User: The target is a DUF488 domain-containing protein from Alphaproteobacteria: MSIYIKKHCRLYPEPHDGTRLLVMRYWPRGCSRDQFTQWLPELAPSSQLLNWVKAQYQLKSCDPLLLFGSWRDQYISEMETQTRLITALKHRHENGEDITLLCSCHATDQCHRTILRNLILGIRG

The starting design is an 81-residue minibinder: GPYARDRRFIVRVVRLAAAGKMSKKDVKAAFYRHMDEHPSPGQFERMVRISRRLREEHPELRETIENVQWDFVAVVFESQQ

Predicted starting complex, target first:
């Protein structure tokens, strides 16, 4: 009974994926709508957060680990407005639904999907 | 292990960039491929810490190492759109 994380662009759906939730702000190029159960851009970082972090790393002025921490804290803060949806996913998972969170991120532990999975499970961070 | 693999990769990219043999675009494409083909838990933090150590060990390459670091930071955040 787990919430899974996959990269959307390389993997065919597998039987264990269950409900396939695309959690990207923008629709990925080359993906058909039938690859996903639902597109939930509201669970992706906002466009404002994406633009903010780009400005920060283009400045090359802070520690990249501190930048990641600040980005993570801001994403968690944004998800506070999505408590109803996150709680609904938590209940669906507790009732035995398999859920897979999809996006294009390479490194899973720097990806909002890992943070979101923890929020759904009720684990910090 | 993952540390040795990531370190060897970063060292190779830094040396080629310092020799003028890799553009910014080449560096980013190399990291994109490396992270896609060799993902591992904690990879971003590991690569940042490797870069930090390399700057300490090779102060003559400090600027190149920093530029390579910010290129892979960009790759990580660009992939979250």
């Amino acid at each position: 009974m787990s919430i899974y994380i996959k990269k959307h662009c390389r993997l065919y759906p597998e039987p264990h994926d269950g409900t396939r939730l695309l959690v990207m702000r923008y629709w990925p190029r080359g993906c058909s709508r039938d690859q996903f159960t639902q597109w939930l851009p509201e669970l992706a970082p906002s466009s404002q957060l994406l633009n903010w972090v780009k400005a920060q790393y283009q400045l090359k002025s802070c520690d990249p680990l501190l930048l990641f921490g600040s980005w993570r804290d801001q994403y968690i803060s944004e998800m506070e407005t999505q408590t109803r949806l996150i709680t609904a996913l938590k209940h669906r998972h507790e009732n035995g639904e398999d859920i897979t969170l999809l996006c294009s991120c390479h490194a899973t532990d720097q990806c909002h999907r890992t943070i979101l999975r923890n929020l759904i499970l009720g684990i910090r961070g | 292990g993952p540390y040795a693999r990531d370190r060897r990769f970063i060292v190779r990219v830094v040396r080629l960039a310092a020799a003028g043999k890799m553009s910014k675009k080449d560096v980013k494409a190399a990291f994109y491929r490396h992270m896609d083909e060799h993902p591992s838990p904690g990879q971003f933090e590991r690569m940042v810490r490797i870069s930090r150590r390399l700057r300490e060990e090779h102060p003559e390459l400090r600027e190149t190492i920093e530029n390579v670091q910010w290129d892979f930071v960009a790759v990580v955040f660009e992939s979250q759109q």

Where do they meet?

Expert: The binder's third and fourth helices cover a hydrophobic target patch that includes Val53, Tyr57, Pro64, Leu65, Phe68 and Trp71. Its C-terminal end hydrogen-bonds to target Tyr26, Ser104 and Cys105. These structures and all the effects that follow are computed predictions, with no binding measurements behind them.

User: With that design as the baseline, what about arginine in place of Glu45, leucine in place of Val48, aspartate in place of Glu78 and histidine in place of Ser79? The first two touch target Leu65, Glu78 grazes Tyr57, and Ser79 bonds to Ser104 and Cys105.

Expert: Predicted affinity decreases sharply. His79 keeps the backbone bonds, but Arg45 sits near target Arg72. Charge repulsion and bulk at binder position 79 may both hurt.

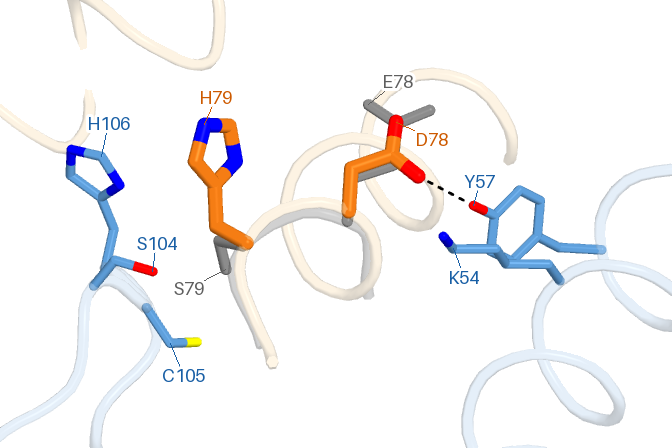
Histidine in place of Ser79 and aspartate in place of Glu78 near target Tyr57 and Cys105, with old side chains gray, new ones orange and target residues blue. Dashes in these pictures mark polar contacts in a single prediction; the text counts only contacts that most of the models share.

User: And tyrosine in place of Phe44 with alanine in place of Val48? Both originals touch target Pro64 and Leu65.

Expert: This candidate is predicted to bind worse. Tyr44 hydrogen-bonds to the backbone of target Pro64, but Ala48 no longer reaches that proline. The lost packing may outweigh the bond.

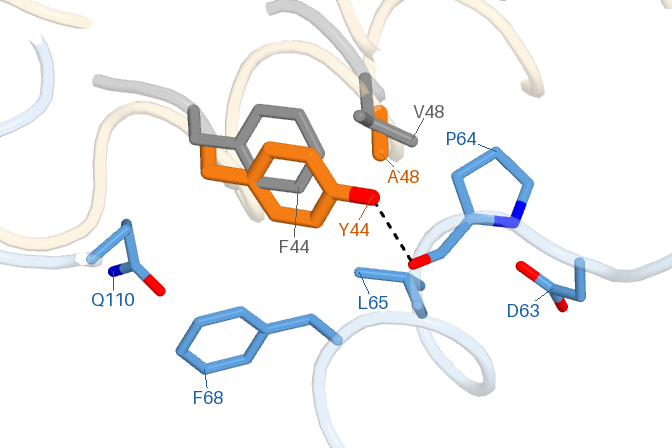
Tyrosine in place of Phe44 and alanine in place of Val48, by target Pro64 and Leu65.

User: What about isoleucine in place of Tyr32, glutamine in place of Glu45, glutamate in place of Arg49 and arginine in place of Asn67? Tyr32 touches target His106 and Glu45 touches Leu65; the others graze Leu65 and Lys60.

Expert: Computed binding holds steady. Ile32 and Gln45 retain those partners, and Gln45 bonds to target Gln110. The faint contacts that disappear probably matter little.

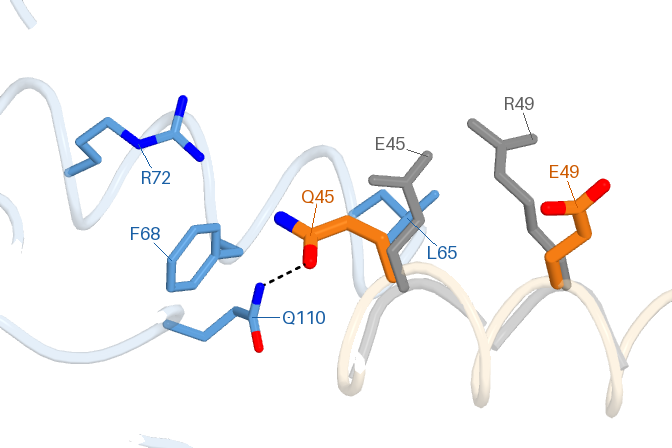
Glutamine in place of Glu45 and glutamate in place of Arg49, near target Leu65 and Gln110.

User: Alanine in place of Arg62 and tyrosine in place of Phe77? Arg62 has no stable partner, while Phe77 nestles among target Val53, Tyr57, Leu67, Phe68 and Trp71.

Expert: Predicted affinity is about the same. Tyr77 loses target Leu67 and Phe68 but keeps the rest, so a similar ring seems tolerable.

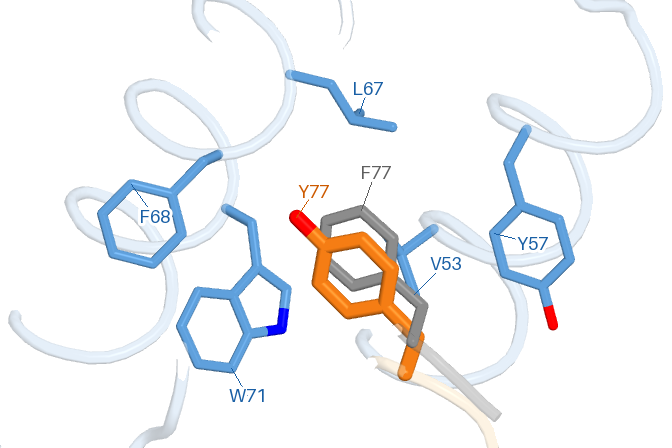
Tyrosine in place of Phe77, among target Val53, Tyr57 and Trp71.

User: How about leucine in place of Asp36, asparagine in place of Pro41, glutamine in place of Asn67 and tyrosine in place of Trp70? Asp36 pairs with target Lys7, the middle two make glancing contacts, and Trp70 spans target Tyr57, Lys60, Cys62 and Pro64.

Expert: It underperforms in silico. The salt bridge goes, and Tyr70 retains only target Lys60. Either loss could be responsible.

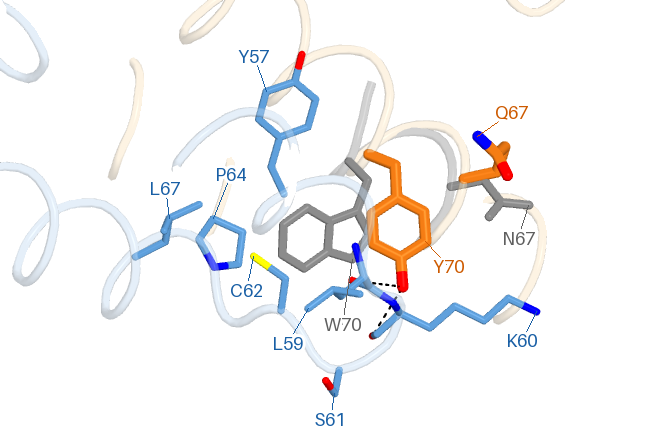
Tyrosine in place of Trp70 and glutamine in place of Asn67, near target Tyr57 and Lys60.

User: Tryptophan in place of Phe77, in the hydrophobic pocket, and histidine in place of Ser79, against target Cys105?

Expert: That is a much poorer predicted binder. Trp77 loses target Leu67 and Trp71, and His79 loses the backbone bond to Cys105. One or both may be too bulky.

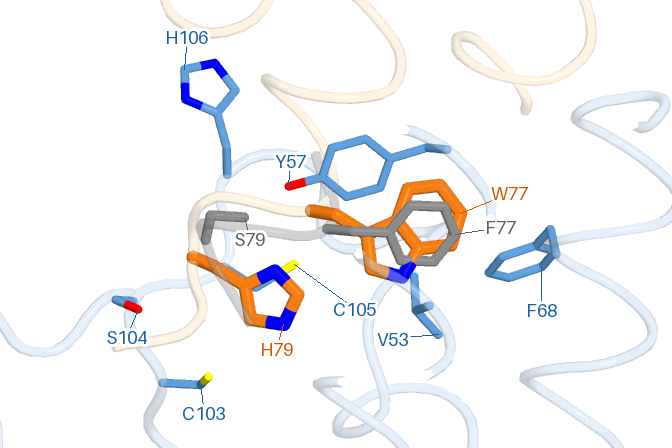
Tryptophan in place of Phe77 and histidine in place of Ser79, by target Phe68 and Cys105.

User: What of isoleucine in place of Glu45, leucine in place of Arg52, tyrosine in place of Phe77 and asparagine in place of Gln81? The originals meet the target's Leu65, Asp63, pocket and Tyr26, respectively.

Expert: Computed binding goes down. Asn81 adds a backbone bond to target Arg25, but Leu52 gives up the Asp63 salt bridge. With Tyr77 tolerated in another candidate, that bridge is a plausible cause.

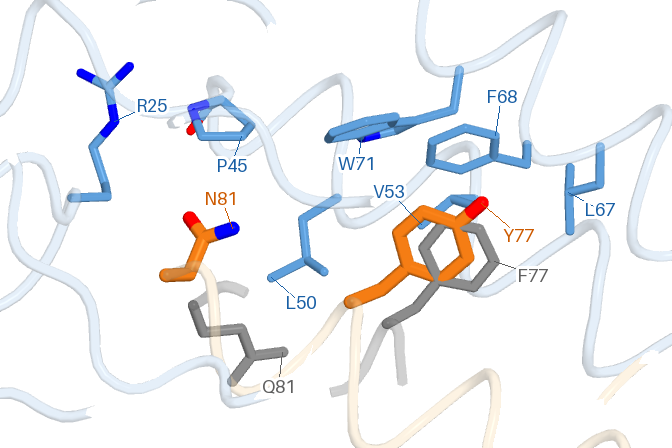
Tyrosine in place of Phe77 and asparagine in place of Gln81, near target Trp71 and Arg25.

User: Leucine in place of Arg49, which grazes target Leu65, and histidine in place of Gln81, which meets target Tyr26 and Leu50?

Expert: Predicted affinity hardly moves. The backbone of His81 bonds to target Arg25 instead of Tyr26, perhaps an even trade.

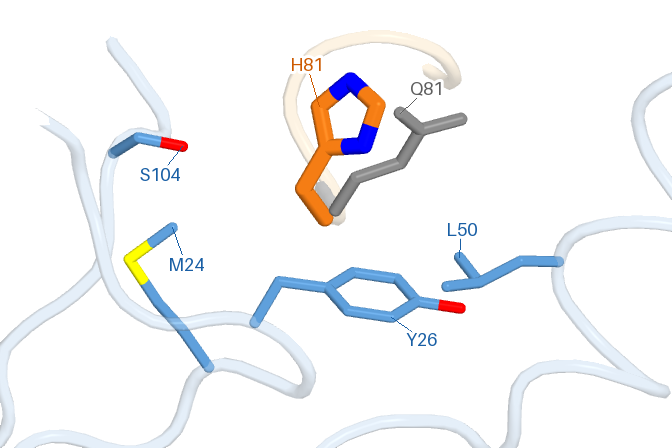
Histidine in place of Gln81, by target Tyr26 and Leu50.

User: Tyrosine in place of Phe44 with methionine in place of Gln80? Phe44 lies against target Pro64 and Phe68; Gln80 touches target Trp71 and bonds to Gln110's backbone.

Expert: Predicted affinity increases, and this becomes the baseline. Met80 fits among target Trp71, Cys105 and Cys111, while Tyr44 bonds to Pro64's backbone. Flexible, nonpolar methionine plausibly suits that recess, though neither mutation is tested alone.

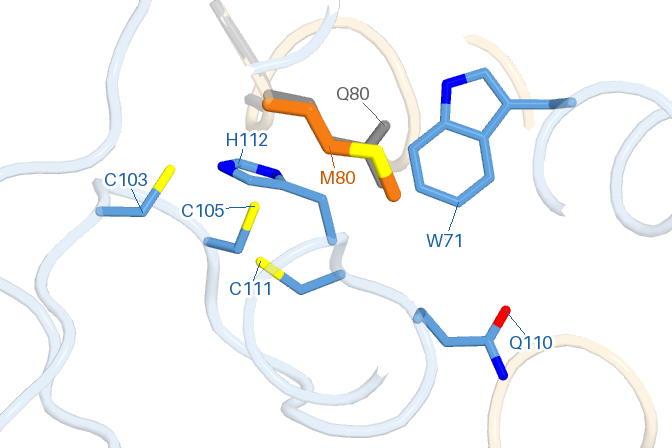
Methionine in place of Gln80, among target Trp71, Cys105 and Cys111.

User: Glutamate in place of Gln43 and phenylalanine in place of Val76? Both originals skim target Gln110.

Expert: The pair outperforms the baseline in silico and is carried forward. Glu43 hydrogen-bonds to target His106 and Gln110, and Phe76 reaches target Phe68 and Gln110. The ring may fill space that valine leaves empty.

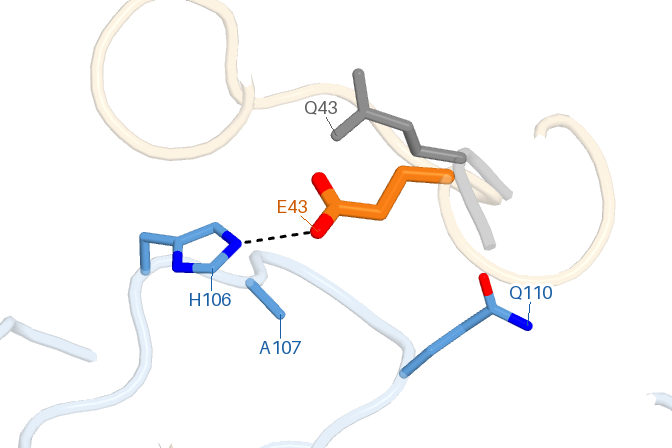
Glutamate in place of Gln43, by target His106 and Gln110.

User: What about arginine in place of Tyr32, aspartate in place of Glu45, aspartate in place of Asn67 and leucine in place of Ala74? On the target, Tyr32 now bonds to Lys7, Glu45 meets Leu65 and Gln110, Asn67 grazes Lys60, and Ala74 touches Tyr57.

Expert: Computed binding goes up, so all four join the baseline. Asp45 adds a side-chain bond to target Gln110, Leu74 rests on target Tyr57, and Arg32 has no lasting partner. The bond and larger hydrophobic side chain may help, but the credit cannot be divided.

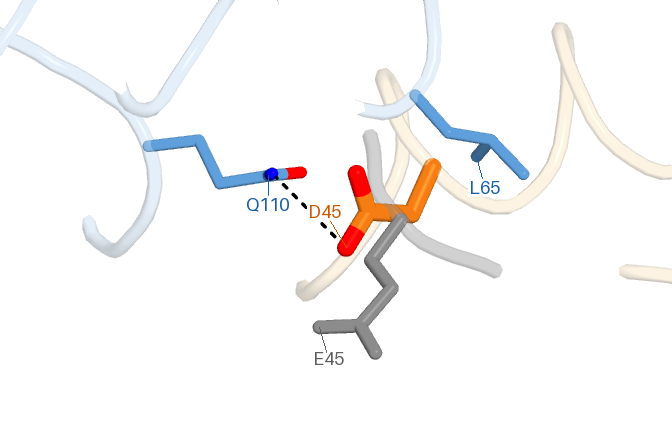
Aspartate in place of Glu45, near target Leu65 and Gln110.

User: Leucine in place of Glu43, now only brushing target His106 and Gln110, and phenylalanine in place of Tyr44, which bonds to target Pro64?

Expert: It performs about equally in silico. Phe44 loses that bond but touches target Leu65, and Leu43's backbone bonds to target Gln110, possibly compensating.

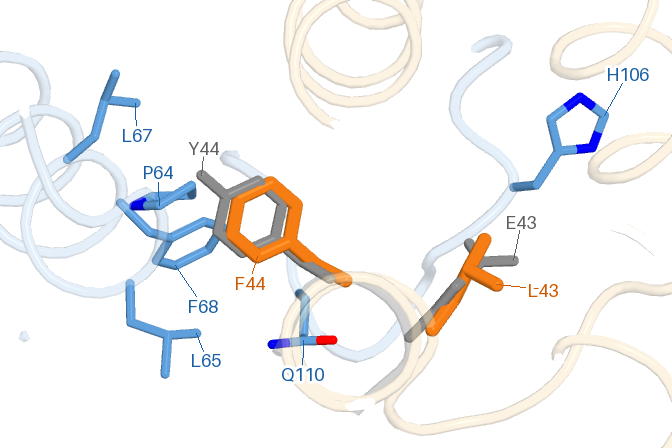
Phenylalanine in place of Tyr44 and leucine in place of Glu43, by target Pro64 and Gln110.

User: Aspartate in place of Glu78 and leucine in place of Gln81? Both originals touch target Leu50, and Gln81 bonds to the backbone of target Pro45.

Expert: Predicted affinity decreases. Both still reach Leu50, but leucine cannot make the Pro45 bond, which may explain the drop.

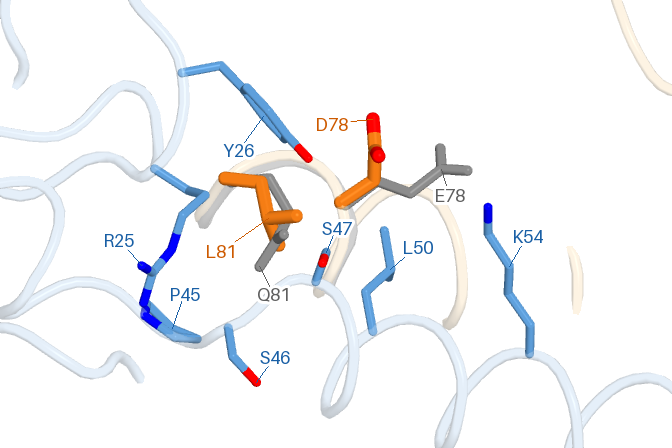
Leucine in place of Gln81 and aspartate in place of Glu78, near target Pro45 and Leu50.

User: Serine in place of Glu43, loosely against target Gln110, and leucine in place of Phe77, in the pocket?

Expert: This is predicted to bind far worse. Leu77 keeps only target Val53, losing Leu67, Phe68 and Trp71. The pocket probably needs an aromatic ring's reach.

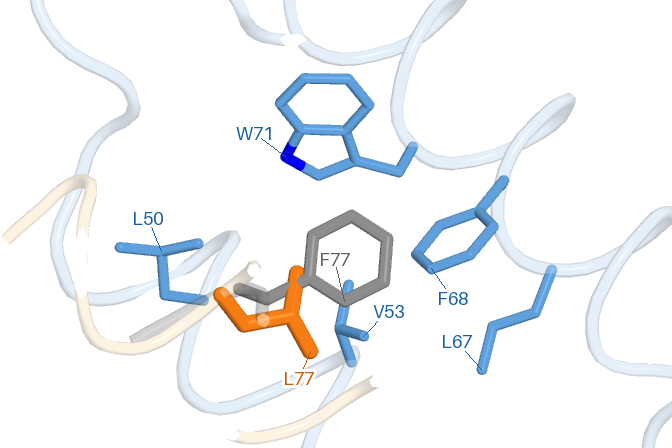
Leucine in place of Phe77, among target Val53, Phe68 and Trp71.

User: Asparagine in place of Gly42, whose backbone bonds to target Asp109, and tyrosine in place of Phe76, against target Phe68 and Gln110?

Expert: Computed binding stays level. Asn42 keeps the bond, while Tyr76 touches target Ala107 and bonds to the backbones of Asp109 and Gln110, apparently offsetting lost packing.

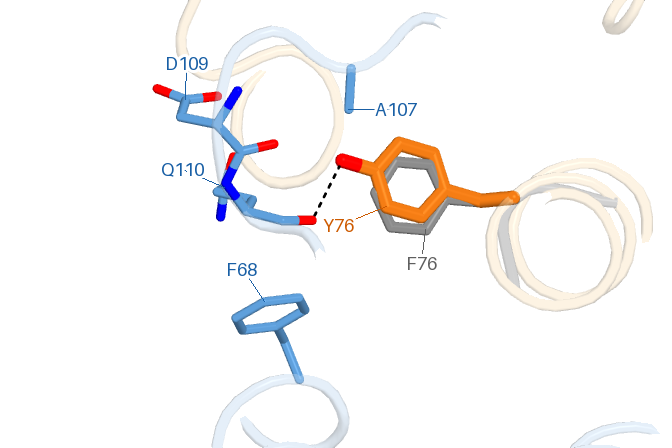
Tyrosine in place of Phe76, by target Ala107, Asp109 and Gln110.

User: Glutamine in place of Glu43 and valine in place of Phe76, both originals bordering target Gln110?

Expert: The result is a poorer predicted binder. Gln43 only skims Gln110, and Val76 makes no stable contact, suggesting that the ring matters.

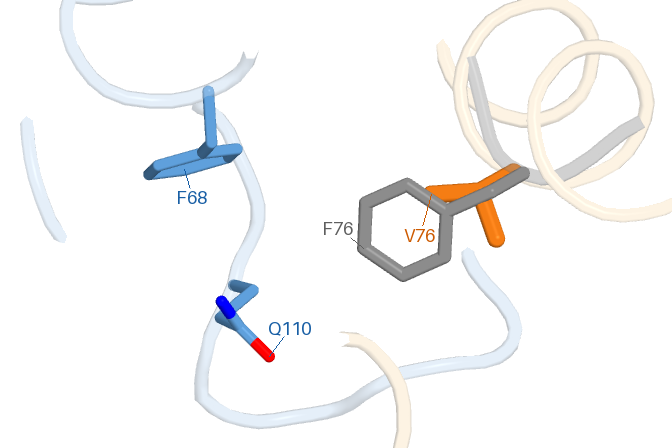
Valine in place of Phe76, near target Phe68 and Gln110.

User: Alanine in place of Asp36, which pairs with target Lys7, and aspartate in place of Glu43, which brushes target His106 and Gln110?

Expert: Predicted affinity is essentially unchanged. Ala36 touches target His106 instead, so this salt bridge looks dispensable.

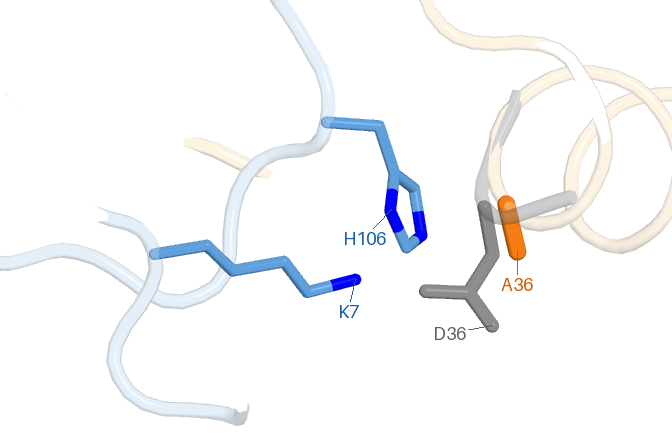
Alanine in place of Asp36, by target Lys7 and His106.

User: Glutamine in place of Glu43, beside target Gln110, with phenylalanine in place of Tyr44, which holds target Pro64, Phe68 and Gln110?

Expert: It underperforms in silico. Phe44 only grazes those partners. Since phenylalanine is tolerated beside binder Leu43, the hydroxyl's value may depend on its neighbor, or Gln43 may itself be costly.

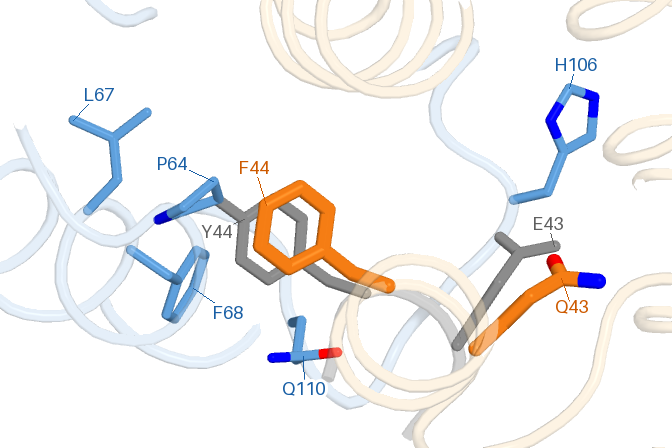
Phenylalanine in place of Tyr44 and glutamine in place of Glu43, near target Pro64 and Gln110.

User: What about glycine in place of Asp36, proline in place of Gly42, methionine in place of Phe76 and tyrosine in place of Glu78? The originals meet target Lys7, Asp109, Phe68 and Leu50, respectively.

Expert: Computed binding goes down steeply. The binder cannot be placed reliably, so contacts offer no explanation. Glycine might loosen its helix, and proline might distort its loop.

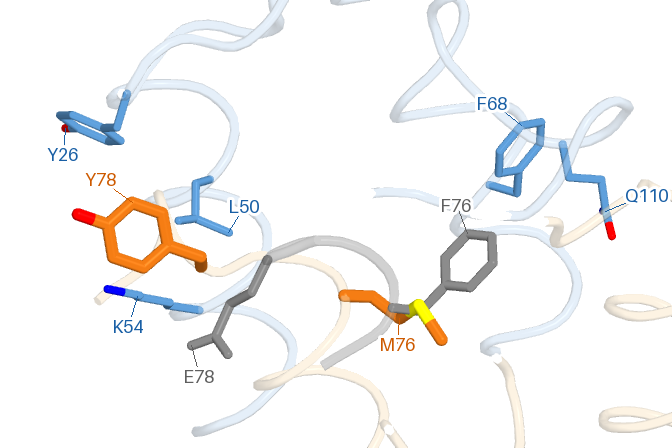
Methionine in place of Phe76 and tyrosine in place of Glu78, overlaid on the baseline's pose near target Phe68 and Leu50.

User: Which design is best overall, and what does this target want?

Expert: The baseline carrying Arg32, Glu43, Tyr44, Asp45, Asp67, Leu74, Phe76 and Met80 is predicted to bind far better than the start, with a confidently modelled interface.

Its sequence is: GPYARDRRFIVRVVRLAAAGKMSKKDVKAAFRRHMDEHPSPGEYDRMVRISRRLREEHPELRETIEDVQWDFVLVFFESMQ

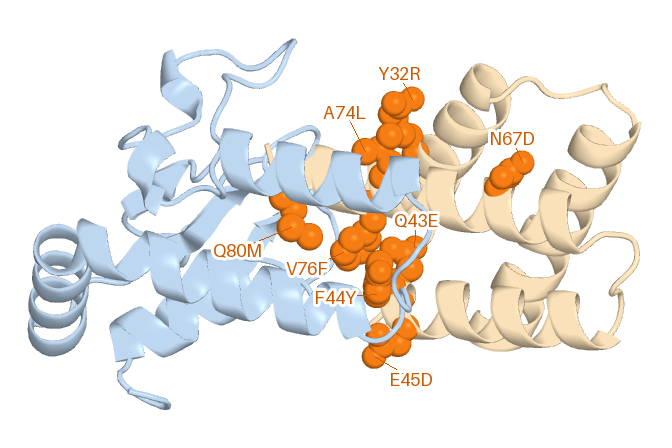
The final complex, with the target pale blue, the binder pale orange and mutated side chains as orange spheres.

The predictions favor a hydrophobic face on the binder's fourth helix: tryptophan at 70, phenylalanine or tyrosine at 76 and 77, and methionine at 80 beside target Trp71. Around it, they favor binder Tyr44 and Asp45 bonding to target Pro64 and Gln110, Val48 covering target Pro64, and Arg52 pairing with target Asp63. A small serine at 79 and a polar residue at 81 appear to suit the binder's tail, while positions 32, 49 and 67 seem permissive.

They disfavor leucine or tryptophan at 77, histidine at 79, shrinking 48, 70, 76 or 78, and a positive charge at 45 near target Arg72. Because every candidate combines mutations, each of these preferences remains an inference.